Side-chain substitutions in a nanobody designed against a Paulinella cupin protein

The starting design was a 120-residue nanobody, modelled against a Cupin 2 conserved barrel domain-containing protein from Paulinella. All structures and binding changes described here were computed, and none was measured.

Target sequence (possibly one domain of the protein): MRLTEKWGFSIGKRWGESNEYKYLATDNLLNYPCPQPGHKDNEVLLEKTHFRLERIHLNSNTTPYGQWNSHKESLWLLIIQGNLVVQLHGENDLRSLTSGDNLVITACHHYRVVQTDLDPGTICLGLFWSD

Starting nanobody: DVQLVESGGGLVQAGGSLGLSCAASGTTISDAVVGWYRQAPGKQREMVATSIEDGSTAYADSAKGRFTISRDNAKNTVYLQMNSLKPEDTAVYYCNYVLPISPDTSRTYWGQGTQVTVSS

Predicted complex (target, then binder):
Amino acid sequence: MRLTEKWGFSIGKRWGESNEYKYLATDNLLNYPCPQPGHKDNEVLLEKTHFRLERIHLNSNTTPYGQWNSHKESLWLLIIQGNLVVQLHGENDLRSLTSGDNLVITACHHYRVVQTDLDPGTICLGLFWSD
Amino acid sequence: DVQLVESGGGLVQAGGSLGLSCAASGTTISDAVVGWYRQAPGKQREMVATSIEDGSTAYADSAKGRFTISRDNAKNTVYLQMNSLKPEDTAVYYCNYVLPISPDTSRTYWGQGTQVTVSS
């Protein structure tokens, strides 16, 4: 089993540099441009010592066969828009998720992203935390 | 060049069955996530069924219990058996092949589509 920290729901680009760039208006996470086919766009919305919250937008960006993702943080994943198929290591059935569905991938558990929606893509909220 | 060619579409009465196939060339499907999508007029293309490399599958709720995806790696072909067809299953059906290239990029390939029409 090959493990890599760079695939799956890995940490995206930070939004802004400091608190002085705070939002001055209401933001709608559904109003962002869809990534190109095969790509993803992650944005850290909030980060503190023990957790971070990311917006995750996927368009057919998946994990290669034979590779598995894992991270030290636990992840609570909520599907806001679209569909997502995830393989959890050790399970015979794939997890097929749609808007409103959520799941916890506990710290260090191995998983793959195996399919997403096309444009407008799959949009998720990911809460990563450490104990 | 990678090509995916769907076949098996056609006109069928409600309650009937159709078998779709998708022949791949220029690549092998054994290392790929493969799937079937469909697009009805005026609607977004939606996932119907997915098969991953180890044979595990997933289905959209609308397809569960009626559709079966399968693959034959030796023939480099993916199949969709559709039973108990309903008029709302009328759509162009596309096969899809996804190959991850890097953490930031996957290649996606599509067939030309095959029309399925279910009459009442």

Residues are numbered sequentially along each chain, not by an antibody scheme. The nanobody's CDR2 lay across target V85, Q87, L94 and V114, with its E53 forming a salt bridge to target R112. CDR3 ran along the target's S60–P64 stretch and reached W7 and H39. In the framework, Y37 hydrogen-bonded to target Q115, while R45 and W110 rested against target L118. Each trial altered the template, meaning the best design so far, and was judged against it.

Trial 1. D31Q/V33Y/S56L/P100R was predicted to bind better and became the template. In CDR1, V33 had touched only target V114, whereas tyrosine also reached T62 and Y65 and hydrogen-bonded to the T63 backbone. Binder Q31 lay closer against target Y65 than aspartate had. In CDR2, L56 gave up serine's hydrogen bond to the target N92 backbone and settled against D93 and L94. In CDR3, R100 met target P64 and Q67, leaving proline's contacts with W7, T62 and T63. The pose also shifted, and no single substitution could be credited.

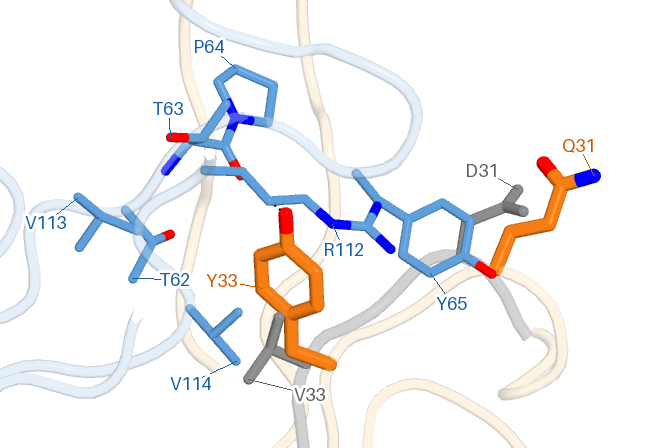
V33Y and D31Q near target T62–Y65 and R112–V114, with old side chains gray, new ones orange and target residues blue. Each close-up shows one of several predicted models, with close polar atoms joined by dashes; the discussion ignores those that don't recur across predictions.

Trial 2. A32S left computed binding essentially unchanged and was not kept. Both side chains only grazed target Y65, so the added CDR1 hydroxyl apparently found nothing useful to do.

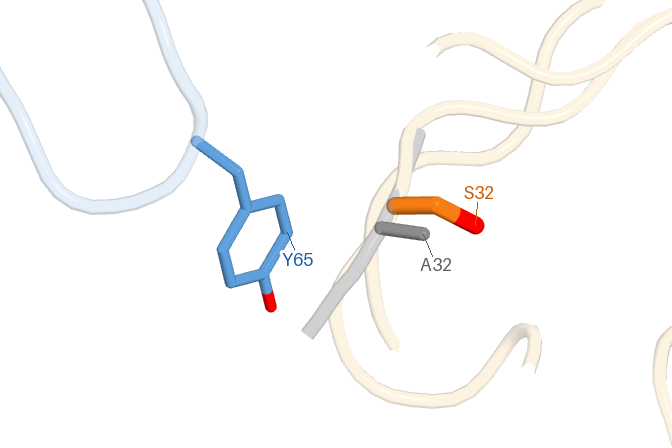
A32S beside target Y65.

Trial 3. Y33I/I52Q/A58Q/Y59L was expected to reduce affinity greatly and was discarded. The variant could not be placed reliably, so its contacts are unknown. It removed the binder's tyrosine 33 and put polar glutamines where I52 and A58 had covered target V85, L94 and V114, either of which could have been costly. Binder Y59 had merely brushed target S96.

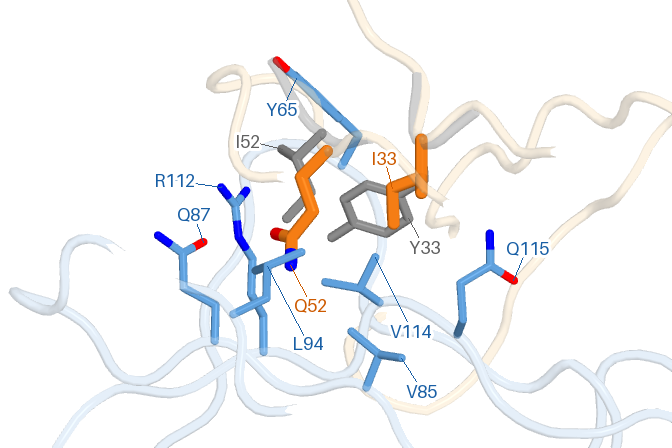
Y33I and I52Q laid onto the earlier design's pose, near target Y65, L94 and V114.

Trial 4. With T50P/Y59F/R100H/T105I, predicted affinity stayed about level, and the template stood. In CDR2, P50 added target V85 and V114 to threonine's contact with Q115, while F59 remained peripheral. In CDR3, H100 traded target Q67 for hydrogen bonds to T62, and I105 reached target H39. These gains may have been offset by losses, including binder P103's backbone hydrogen bond to target Q67.

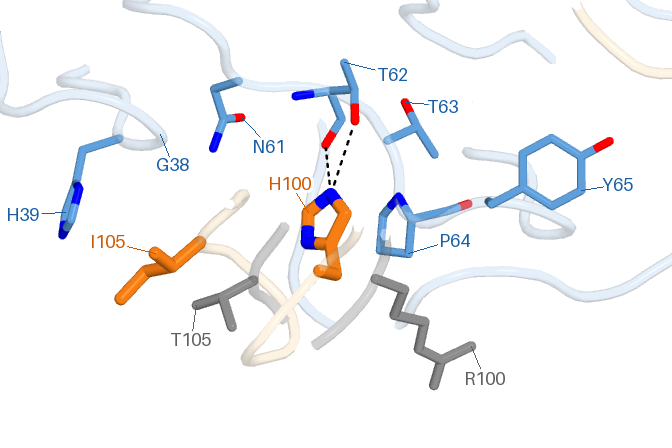
R100H and T105I near target H39 and T62–Y65, with the old binder laid onto the new pose.

Trial 5. Computed binding went up with I52V/L99T/P103D, which became the template. The smaller V52 preserved contact with target L94 and V114, and CDR3 position 99 had no lasting partner before or after. Binder D103 kept proline's backbone hydrogen bond to target Q67 and added another to that residue, while binder R100 gained contact with target Y65. These additions may explain the improvement, but none of the substitutions was tested alone.

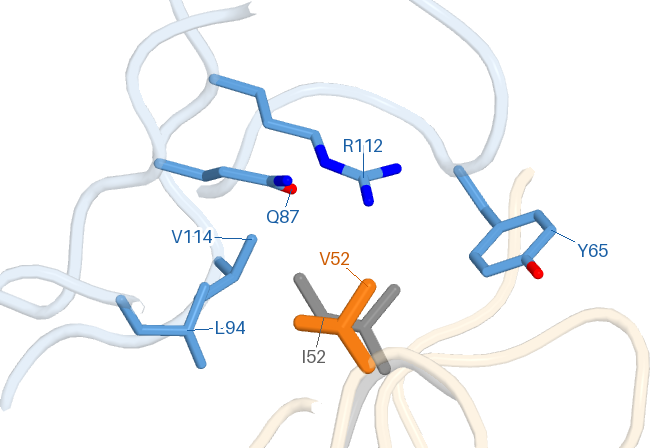
I52V near target Q87, L94 and V114.

Trial 6. Y33V, a reversion to the starting residue, was predicted to bind far worse and was dropped. Tyrosine had spanned target T62, Y65, R112 and V114 and hydrogen-bonded to the T63 backbone. Valine only skimmed R112, V114 and Q115, and binder S30 lost its backbone hydrogen bond to target Y65. This isolated change suggested that a long, hydroxyl-bearing aromatic side chain was needed to bridge the target's loop and strand.

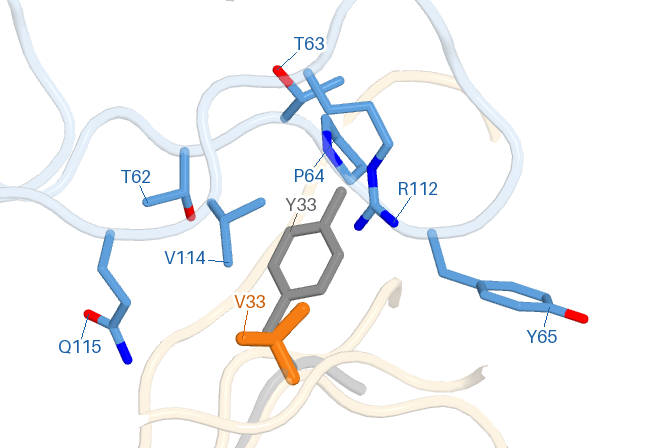
Y33V among target T62–Y65, R112, V114 and Q115.

Trial 7. E53D was expected to enhance affinity and was carried forward. Aspartate retained this CDR2 position's salt bridge with target R112, and also lay against and hydrogen-bonded to target Y65. The shorter side chain seemingly placed its carboxylate where it could serve both partners. The gain came despite lost hydrogen bonds from binder Y37 to the target T116 backbone and from binder T50 to target Q115.

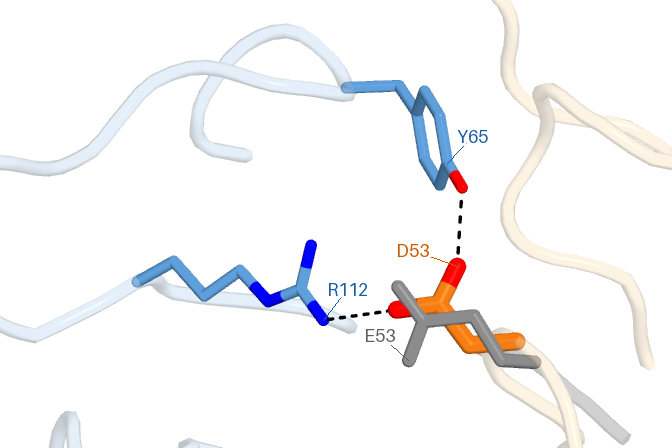
E53D with target Y65 and R112.

Trial 8. Q31L/L56G/R100Y/S106N sent computed binding sharply down and was set aside. Binder L31 still met target Y65, but G56 lost nearly all of leucine's contact with target N92–L94. In CDR3, Y100 stayed against target P64 and Y65 but exchanged a hydrogen bond to the Y65 backbone for one to R2. Binder N106 formed hydrogen bonds to target T62 and Y65 that serine had lacked. Removing the leucine was a plausible, though unproven, cause of the decline.

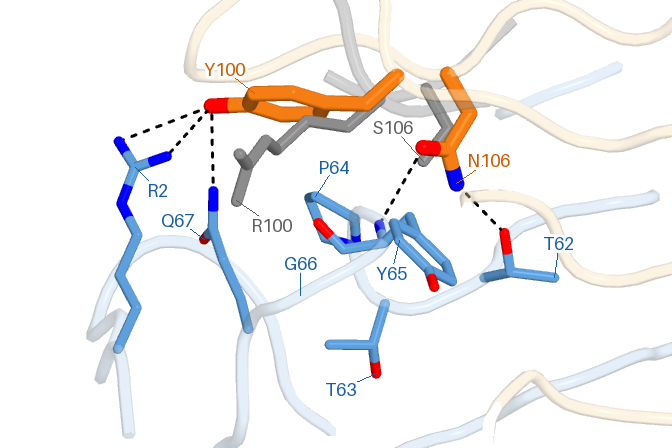
R100Y and S106N near target R2 and T62–Q67.

Trial 9. Predicted affinity fell steeply with Y33W/T50K/L56K/D103G, and the template was retained. No dependable pose emerged. Tryptophan may have been too bulky for the tyrosine's site, and the lysines brought charge to positions that had touched hydrophobic target V85 and L94. Binder D103 had by then been only loosely associated with target P64 and Q67.

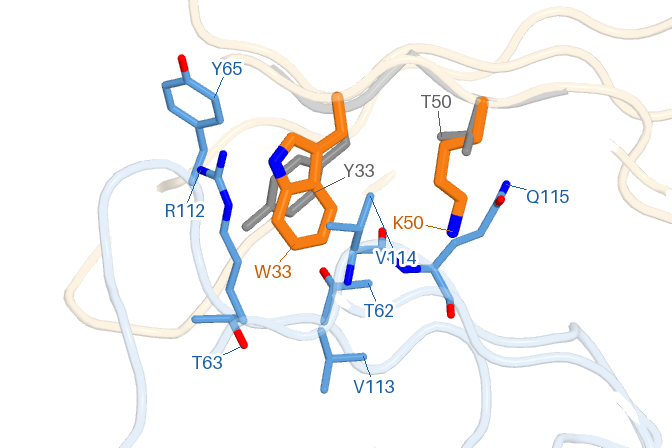
Y33W and T50K laid onto the earlier design's pose, near target T62, Y65 and R112–Q115.

Trial 10. D53N was predicted to bind worse and was not adopted. Asparagine is nearly the same size as aspartate but neutral, and it held neither target R112 nor Y65. Binder Y37 and T50 recovered their hydrogen bonds to target T116 and Q115 without making up the loss. Together with E53D, this implied that the position benefited from both negative charge and short reach.

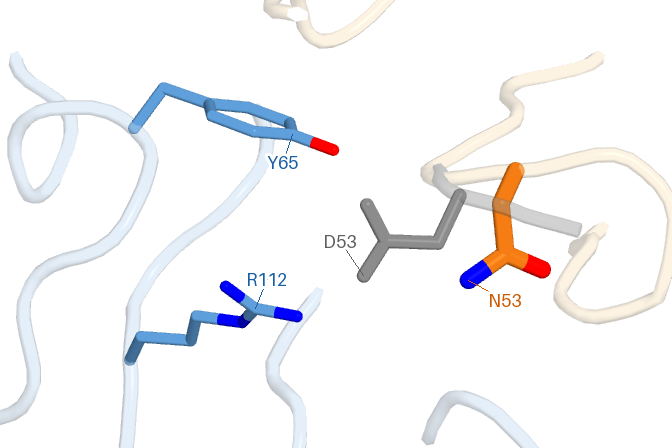
D53N with target Y65 and R112.

Trial 11. T108W made no appreciable difference to computed binding and was not kept. This CDR3 threonine had no stable partner, whereas tryptophan leaned against target S60 and L118 and hydrogen-bonded to the S60 backbone. However, binder R100 came near the like-charged target R2, and binder M47 left target Q115, possibly cancelling the benefit.

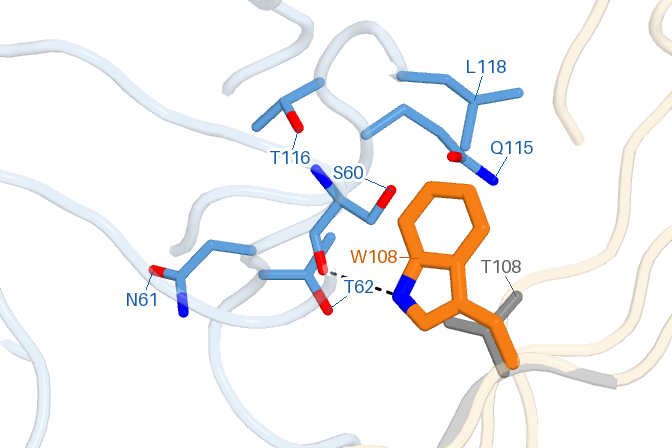
T108W near target S60, Q115 and L118.

Trial 12. S30D/T105H/T108W was expected to reduce affinity substantially, leaving the template in place. In CDR1, position 30 lost its backbone hydrogen bond to target Y65. Binder H105 hydrogen-bonded to target H39, and W108 again reached target S60 and L118. Since T108W alone had been neutral, the other substitutions probably contributed, with the loosened hold on Y65 a candidate explanation.

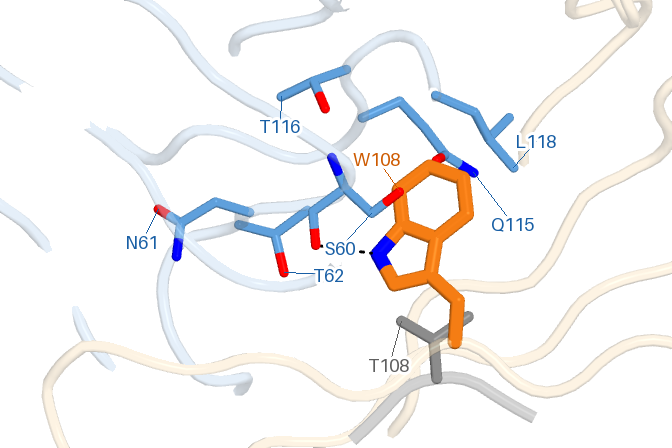
T108W near target S60–T62, Q115 and L118.

Trial 13. Y33S/L56I/T57W/S106V was predicted to bind much worse and was discarded. Its position on the target remained uncertain. Serine has a hydroxyl but lacks tyrosine's ring and reach, so the decline was consistent with Y33V. The variant also changed the binder's L56 and the lightly engaged T57 and S106, whose effects could not be separated.

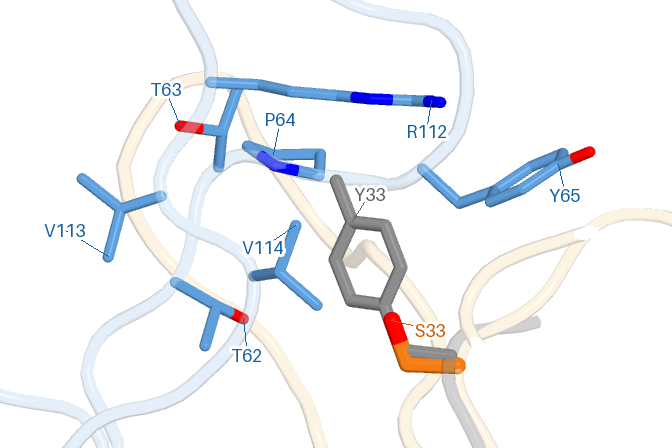
Y33S laid onto the earlier design's pose, near target T62–Y65 and R112–V114.

Trial 14. Computed binding dropped markedly with Q31E/L56T/T57A/T105V, which was not retained. Binder E31 still lay against target Y65, T56 kept target D93 and L94 but lost N92, A57 remained marginal, and V105 reached target G38 and H39. Elsewhere, binder Y33 loosened from target T63, and binder R100 from target Y65. These modest contact changes did not clearly explain so large a loss.

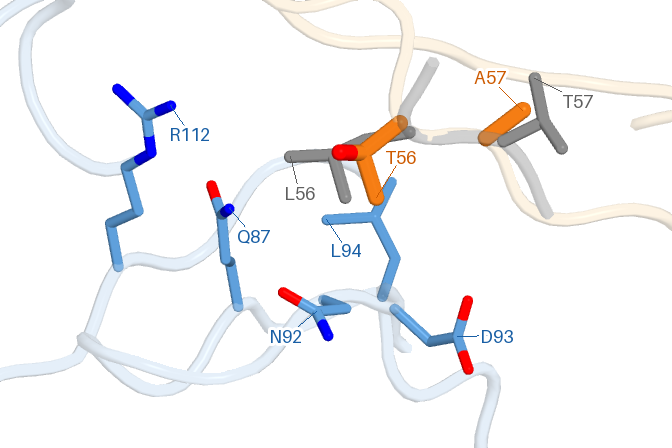
L56T and T57A near target Q87 and N92–L94.

Trial 15. T50M/L56Y/T105M was expected to reduce affinity considerably and was also dropped. No trustworthy pose was obtained. Larger CDR2 side chains may have crowded target V85 and N92–L94, where threonine and leucine had fitted. Binder T105 had made only slight contact with target P64.

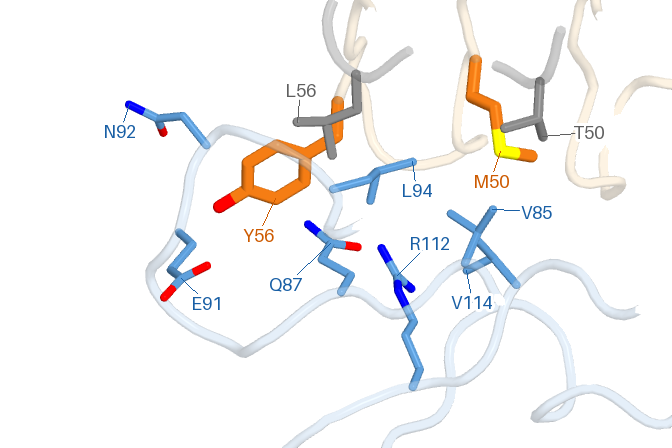
L56Y and T50M laid onto the earlier design's pose, near target V85, N92 and L94.

The best design overall came from trial 7 and carried D31Q/V33Y/I52V/E53D/S56L/L99T/P100R/P103D. It was predicted to bind far better than the starting nanobody, although its modelled interface was only moderately certain.

Final nanobody: DVQLVESGGGLVQAGGSLGLSCAASGTTISQAYVGWYRQAPGKQREMVATSVDDGLTAYADSAKGRFTISRDNAKNTVYLQMNSLKPEDTAVYYCNYVTRISDDTSRTYWGQGTQVTVSS

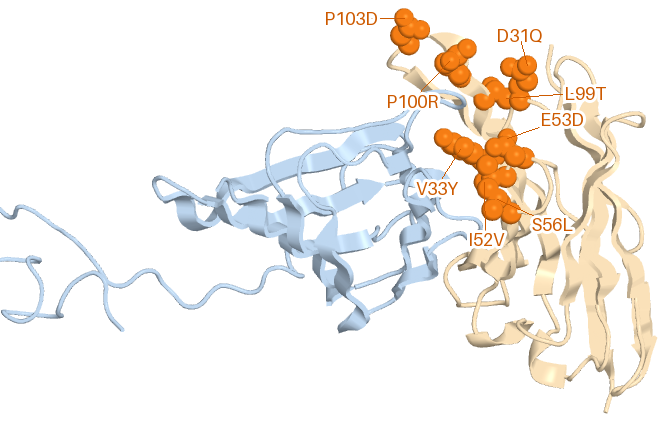
The final complex, with the target pale blue, the binder pale orange and side chains that differ from the start as orange spheres.

The predictions favored a binder organized around target Y65 and the neighboring R112 and V114. The clearest preferences, each supported by single substitutions, were tyrosine at binder position 33, bridging loop and strand, and aspartate at 53, engaging both R112 and Y65. Binder S30, Q31 and R100 also gathered around Y65. Modest side chains at binder positions 50, 52 and 58 covered target V85, L94 and V114, while the unchanged framework held target Q115, L118 and P120.

Leucine appeared to suit binder position 56, against target N92–L94. Every variant that replaced it had much lower predicted affinity, though all carried other substitutions. The predictions argued against shrinking Y33 or neutralizing D53 and, less directly, against bulky or charged replacements at binder positions 50 and 56. Additional CDR3 contacts with target H39 or S60 brought no computed gain in the variants tried.